This site posed the problem of covering a mixed surface. Small aliphatic side chains on a target helix lay between polar strand residues and a proline-rich tail, with arginines nearby. A binder had to bury the nonpolar parts while leaving charges and backbone groups with a partner or with water.

The target was a bacterial protein annotated as an amino acid transporter, possibly just one domain of it: MRVSDVVTFCRRLETMGVRLWLDGGWGVDALLGEQTREHGDLDIVVEQRHVDRVRDMLEADGFRNVPRPDTRPCNFVLGHPDGRLIDFHVVTFDAEGNGLYEPSYTFPAAVFTGQGSIEGFDVRCLSAAHQIARNGYVWRDSDHADVRALCARFNLPLPRPS

The starting design was an 89-residue helical minibinder: MSLLEILAQVETYKDFVKFAKELEKYLTEKGITPASEAVADEMRVRLAWLLYSLKEAEKRGDKEAFKLLLEIAGVDVFNAQEKIKRLNQ

The predicted pose of the binder on its target:
């Protein structure tokens, strides 16, 4: 996913009145205000009530489902023949603003407060706290790079200092 | 020594790791145990990291870092509460 593809997609959703939050590697780069590495896909969080409209728009542009063993209604990938990949994380907000995602996981309301920029465009993203607090010590090398970049930006020691 | 006495002596990152181990022991005695040793290690490291980083951010007057660390702690508390709710259902 090129930076121009991300900006184009974000602007399309804003024109449609659809809020999205950047997650994953593009979410980290948005929080930092600069692209720190190449990204194979774009991770987004969107509300369930908008999924059909966003899916229809992308399919009209040539995106199709990319089946995975773990594909579910709340988490699926749309891909374009040119190599663009968008990884959807679908939430329904409860009365407290928590993002209900799946039976075993709910996004806390506080993580929907991230503000960042992609080439000068203001975007919503999941918070730096979300990115640092995320699961597990068996991460991809890119996930380790993202945490290191955020810790450097905020003057934090690495969670595993060696 | 009690948890409060240990916490009062915490000065270094290694002291925070010691505190995290004693807290884990206390929770285990209350029937709250991690699913595996890997999960236990993650919990110890995370708690030690948060407490040490909060102390250092406060000491240097870094309000931005301090706020972020509190937000991270809030995410961890929320997730723990959600896991407890699922276990009690």
């Amino acid at each position: 996913m090129r930076v121009s593809d991300v900006v184009t997609f974000c602007r399309r959703l804003e024109t449609m009145g659809v809020r999205l939050w950047l997650d994953g590697g593009w979410g980290v780069d948005a929080l930092l205000g600069e692209q720190t590495r190449e990204h194979g896909d774009l991770d987004i969080v969107v509300e369930q009530r908008h999924v059909d409209r966003v899916r229809d728009m992308l399919e009209a542009d040539g995106f199709r489902n990319v089946p995975r063993p773990d594909t579910r209604p709340c988490n699926f990938v749309l891909g374009h023949p040119d190599g663009r990949l968008i990884d959807f994380h679908v939430v329904t907000f409860d009365a407290e603003g928590n993002g209900l995602y799946e039976p075993s996981y709910t996004f806390p309301a506080a993580v929907f407060t991230g503000q960042g920029s992609i080439e000068g465009f203001d975007v919503r993203c999941l918070s730096a706290a979300h990115q640092i607090a995320r699961n597990g010590y068996v991460w991809r090398d890119s996930d380790h790079a993202d945490v290191r970049a955020l810790c450097a930006r905020f003057n934090l020691p690495l969670p595993r200092p060696s | 020594m009690s948890l409060l006495e240990i916490l009062a002596q915490v000065e270094t990152y290694k002291d925070f790791v010691k505190f995290a181990k004693e807290l884990e022991k206390y929770l285990t005695e209350k029937g709250i145990t991690p699913a595996s040793e890997a999960v236990a290690d993650e919990m110890r490291v995370r708690l030690a990291w948060l407490l040490y980083s909060l102390k250092e951010a406060e000491k240097r007057g870094d309000k931005e870092a301090f706020k972020l660390l509190l937000e991270i702690a809030g995410v961890d508390v929320f997730n723990a509460q959600e896991k407890i709710k699922r276990l009690n259902q």

Every structure and outcome here was computed, and none was measured in the lab. Each mutant was compared with the reference, meaning the best design up to that point. Mutated positions always belong to the binder.

## Mutant 1: I72M

With I72M, predicted affinity fell. The isoleucine, on binder helix 4, had packed against A129 and I132 of the target helix. Methionine kept that packing and also reached target A133, so the extra reach brought no benefit. A rigid, branched side chain probably suited this spot better than a flexible one that had to be ordered on binding.

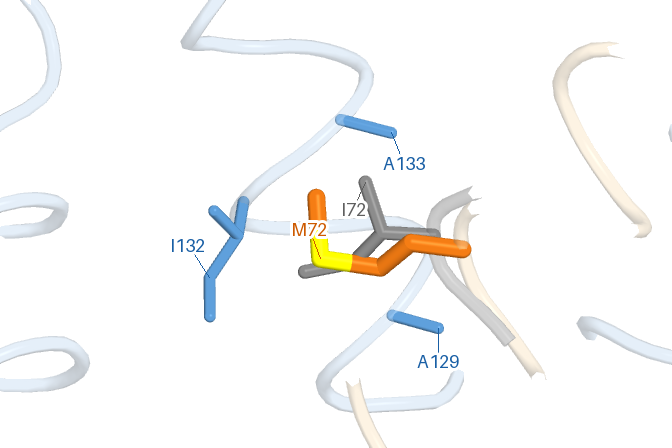
I72M beside target A129, I132 and A133, with the old side chain in gray, the new one in orange and target residues in blue. Here and below, any dashes link polar atoms that lie close in one sampled model; the text follows the consensus of the predictions, so the two can differ.

## Mutant 2: S53A

S53A left predicted affinity about where it was. Serine and alanine at this helix 3 position both rested against target P157. A proline ring offers a nonpolar face, so the hydroxyl seemed dispensable in this background. The starting design remained the reference.

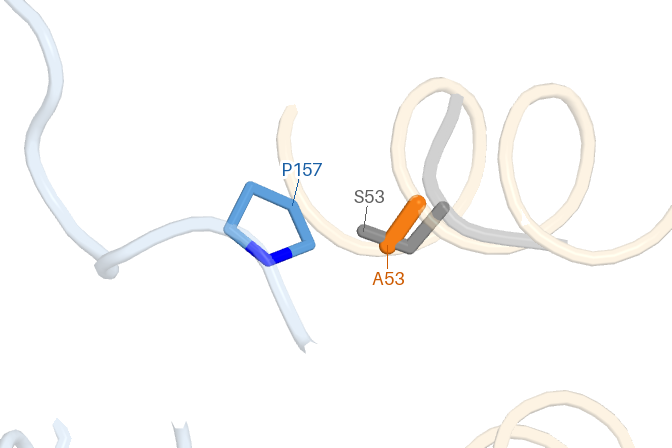
S53A next to target P157.

## Mutant 3: F78L

F78L was expected to hurt. From helix 4, the phenylalanine had spanned target N98, T106 and P108, whereas leucine touched only P108. Binder V75 lost its own contact with that proline too. The broad ring apparently covered the strand residues in a way that a shorter aliphatic group could not.

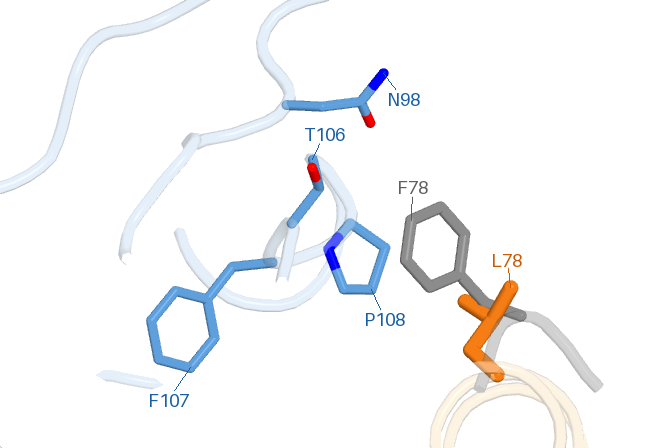
F78L with target N98, T106, F107 and P108.

## Mutant 4: L69D

Predicted affinity dropped sharply for L69D. The helix 4 leucine had lain against target L156, and with aspartate the complex could no longer be modelled with confidence. There were thus no reliable new contacts to read, but the likely cause was the cost of stripping water from a carboxylate beside a hydrocarbon.

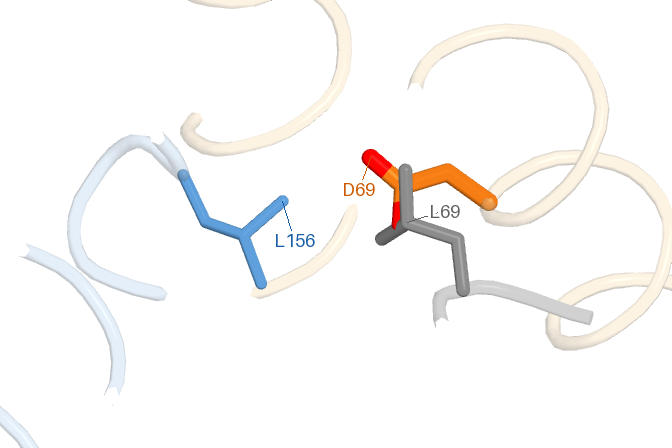
L69D, laid onto the earlier design's pose, near target L156.

## Mutant 5: E42Y

E42Y made no real difference to predicted affinity. The glutamate on helix 3 had only grazed target Y137 and R160. Tyrosine packed against Y137, but binder V75 came away from target P108. The gain and loss may have cancelled, and the mutation was not kept.

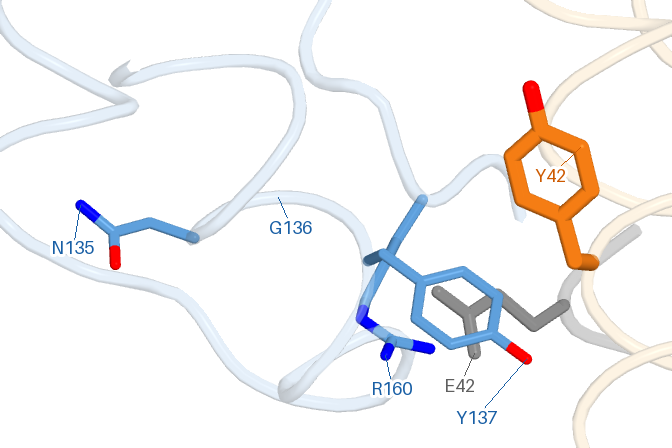
E42Y with target N135, G136, Y137 and R160.

## Mutant 6: N79D

N79D was expected neither to help nor to hurt. The helix 4 asparagine had brushed target Y105 and T106, and aspartate brushed only Y105. With so little contact, the new charge could presumably stay in water.

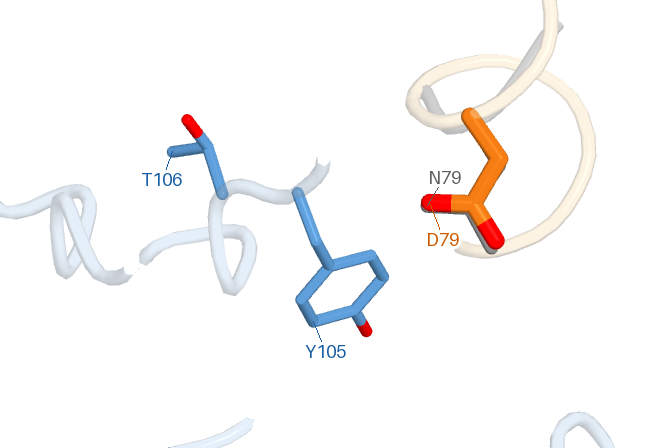
N79D near target Y105 and T106.

## Mutant 7: R46K

Predicted affinity rose with R46K, which became the reference. The arginine on helix 3 had packed against target A133 and hydrogen-bonded to its backbone. Lysine gave that up and lay against target Y137, while binder Y13 lost touch with target P161.

The positive charge was conserved, so shape was the likelier explanation. Lysine's slim chain may have fitted well along the aromatic ring, and the lost hydrogen bond may have been worth little against competition from water.

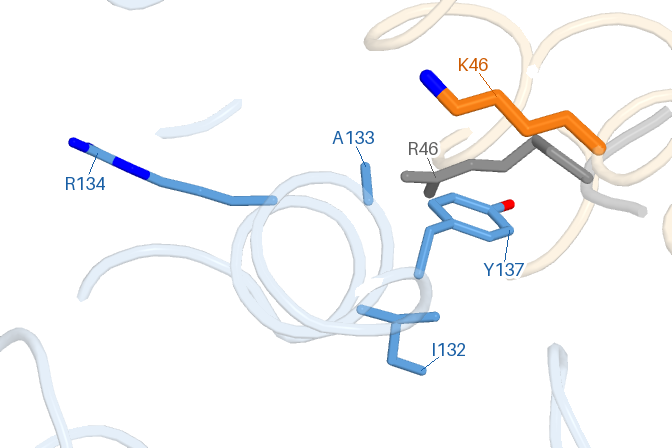
R46K with target I132, A133, R134 and Y137.

## Mutant 8: S53A

S53A, now on top of R46K, was expected to hurt. As before, either side chain packed on target P157, so the contacts did not explain the loss. A mutation that had looked neutral in one background did not stay neutral in another, and serine was retained.

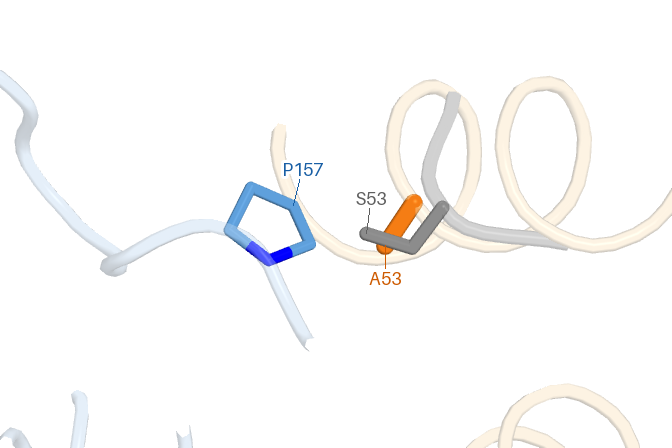
S53A in the R46K background, beside target P157.

## Mutant 9: D62N

D62N lowered predicted affinity. The aspartate, in the loop between binder helices 3 and 4, had made only glancing contact with target F154 and N155. Asparagine formed a hydrogen bond to the F154 backbone, and binder Y13 gained one to the backbone of target P159. Those gains could not account for a decline. Perhaps the carboxylate had been stabilizing the binder's own loop.

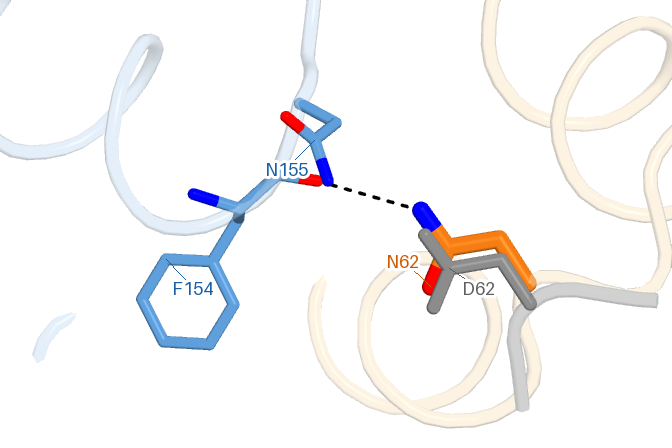
D62N near target F154 and N155.

## Mutant 10: R60S

R60S also brought predicted affinity down. The helix 3 arginine had packed against target N155 and donated a hydrogen bond to its backbone. Serine, probably too short to bridge the gap, made no lasting contact with the target. Binder Y13 returned to target P161, but this did not make up the difference.

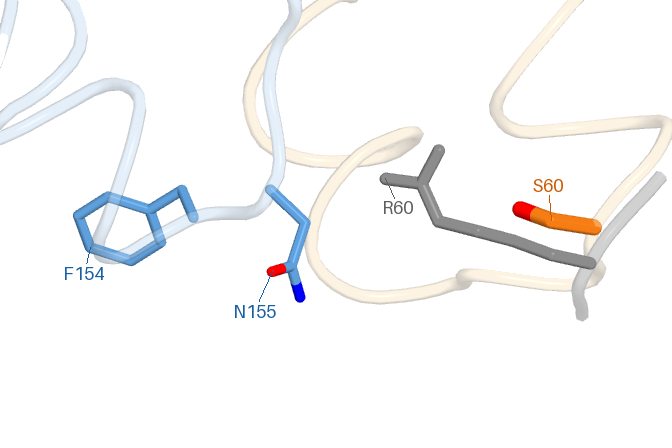
R60S with target F154 and N155.

## Mutant 11: A65L

The outcome for A65L was a fall in predicted affinity. Alanine on helix 4 had hardly reached target F154 and L156, and leucine packed against both. Elsewhere, binder V45 picked up target P159, and binder R60 hydrogen-bonded to the F154 backbone.

However, binder S53 left target P157, and binder E64 lost its salt bridge to target R153 along with its packing on F154. The added bulk seemed to have shifted the interface, costing more than the new hydrophobic contact returned.

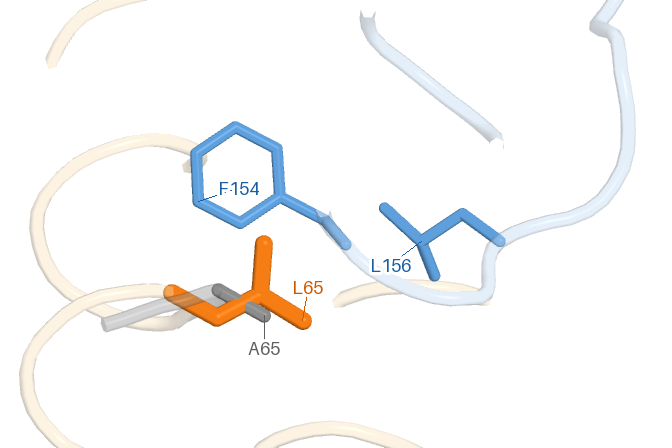
A65L against target F154 and L156.

## Mutant 12: Y52E

Y52E was expected to help, and R46K/Y52E became the reference. The tyrosine on helix 3 had packed on target P157, whereas glutamate had no persistent target contact. Meanwhile binder L68 gained packing against target L156.

Removing the ring may have let the nonpolar surfaces settle closer together, with glutamate comfortable in solvent. With no other substitution tested here, the benefit of losing tyrosine could not be separated from that of adding a charge.

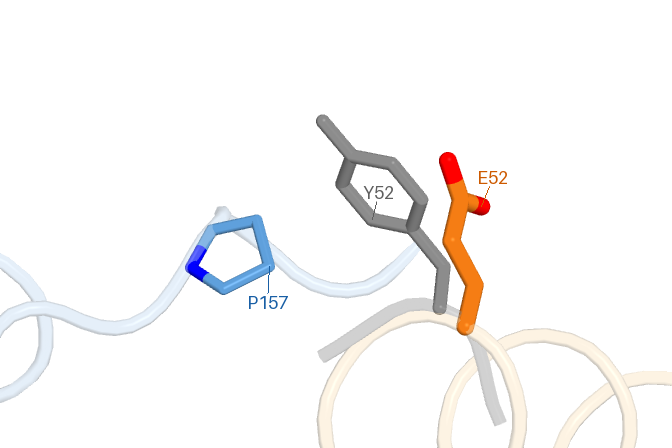
Y52E beside target P157.

## Mutant 13: E71G

Predicted affinity held steady with E71G. Both residues at this helix 4 position only skimmed target A129, suggesting that the side chain contributed little to the interface. Glycine generally destabilizes helices, though no penalty was apparent here. The reference kept its glutamate.

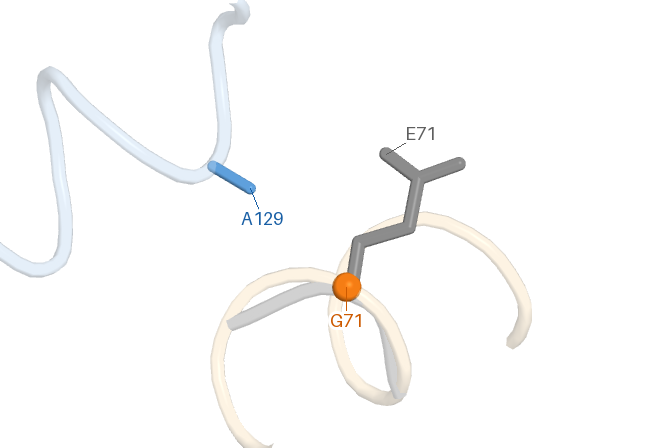
E71G near target A129.

## Mutant 14: E64W

For E64W, predicted affinity declined. The glutamate on helix 4 had formed a salt bridge with target R153 and packed against F154. Tryptophan can in principle stack on either arginine or phenylalanine, but here it found no stable contact. This edge of the site appeared to prefer a complementary charge to a large ring.

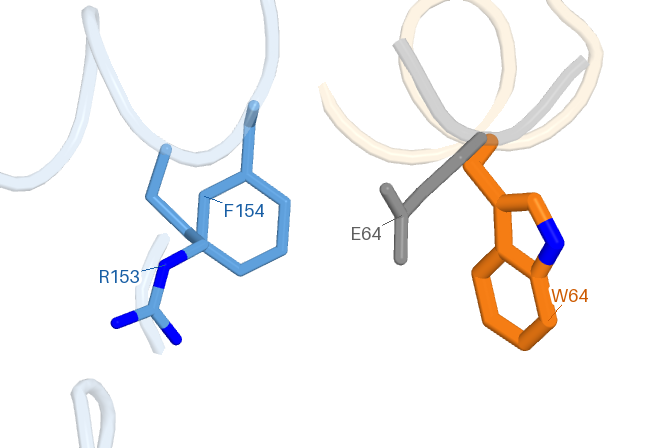
E64W with target R153 and F154.

## Mutant 15: D62Y

D62Y was expected to hurt badly. In the current reference, the loop aspartate hydrogen-bonded to target N155, and the tyrosine mutant gave no trustworthy binding pose. Taken with D62N, this suggested that the charge mattered at this position and that added bulk compounded its loss.

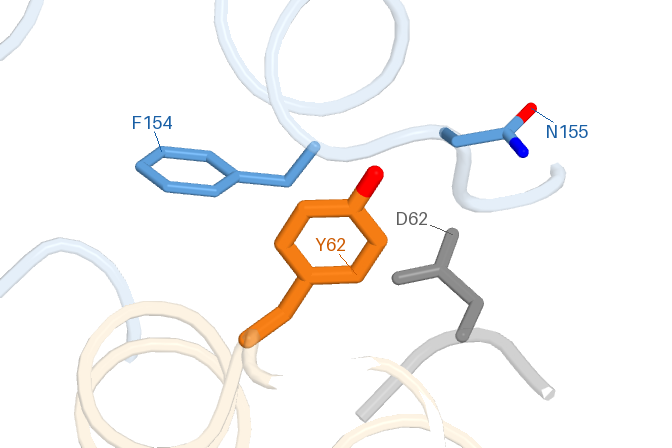
D62Y, laid onto the earlier design's pose, near target F154 and N155.

## Mutant 16: F78M

F78M caused a steep fall in predicted affinity. Methionine still reached target N98 and P108 but lost the phenylalanine's contact with T106. Being hydrophobic and long enough was apparently insufficient, perhaps because a flexible chain could not reproduce the ring's flat face.

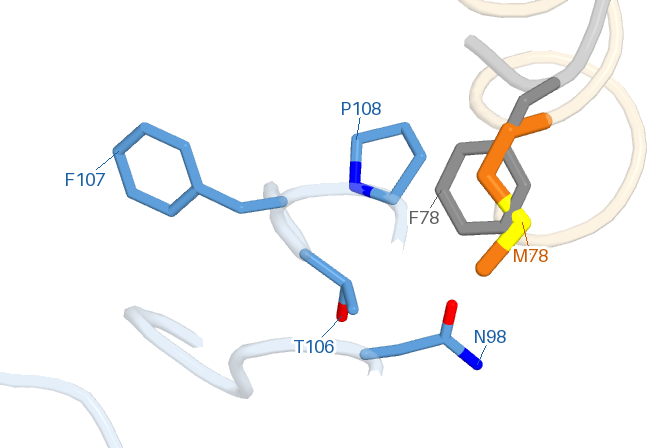
F78M with target N98, T106, F107 and P108.

## Mutant 17: F78Q

With F78Q, predicted affinity plunged as well. Glutamine held on to target P108 alone, giving up N98 and T106, although its amide might have suited those polar residues. Leucine, methionine and glutamine all lacked the ring and all lost T106, which pointed to aromatic shape as the important property.

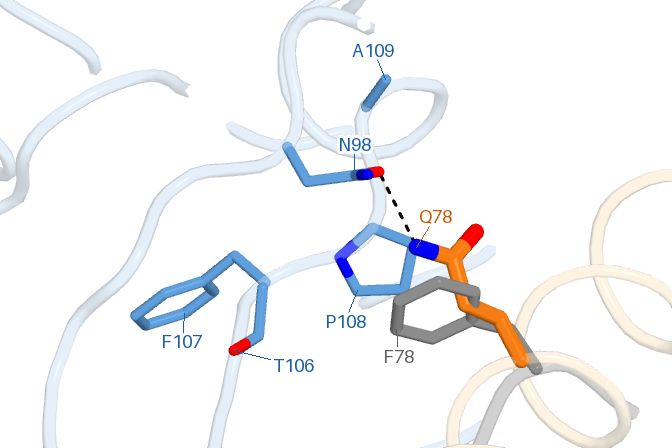
F78Q with target N98, T106, F107, P108 and A109.

## The resulting design

The best design was R46K/Y52E. Its predicted affinity was far above that of the start, and its interface was modelled with confidence.

Final sequence: MSLLEILAQVETYKDFVKFAKELEKYLTEKGITPASEAVADEMRVKLAWLLESLKEAEKRGDKEAFKLLLEIAGVDVFNAQEKIKRLNQ

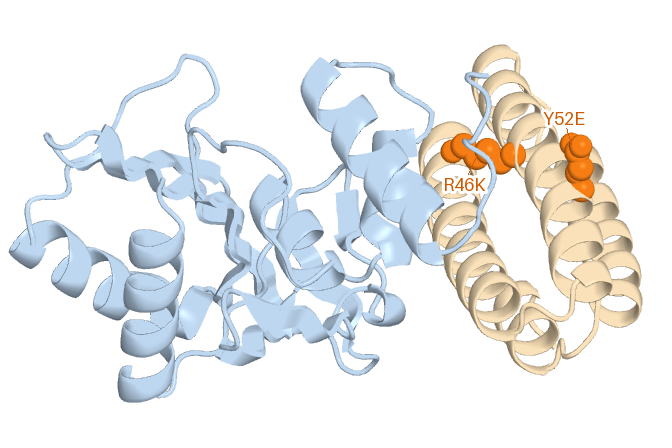
The whole final complex, with the target in pale blue, the binder in pale orange and the side chains that differ from the start as orange spheres.

## What the target wanted

The predictions favored a nonpolar face on binder helix 4, with L69 against target L156, branched I72 against A129 and I132, and the F78 ring across N98, T106 and P108. Binder L68 and V75 filled out that face, while W49 lay along target P157 to P159 and hydrogen-bonded to the L158 backbone. L68, V75 and W49 were never mutated, so their importance was inferred from contacts alone.

Around that core, the predictions favored specific charged side chains on the binder: K46 along target Y137, long R60 reaching the N155 backbone, compact D62 beside N155, and acidic E64 opposite R153. They also preferred glutamate over tyrosine at position 52 and, once K46 was present, serine over alanine at 53. Positions 42, 71 and 79 tolerated the substitutions tried.

The changes to avoid were a charge at 69, a flexible replacement at 72, loss of the ring at 78, extra bulk at 65, a short side chain at 60, and loss of the acid at 62 or 64. Added contacts often failed to raise predicted affinity, so each was best judged by what it displaced elsewhere.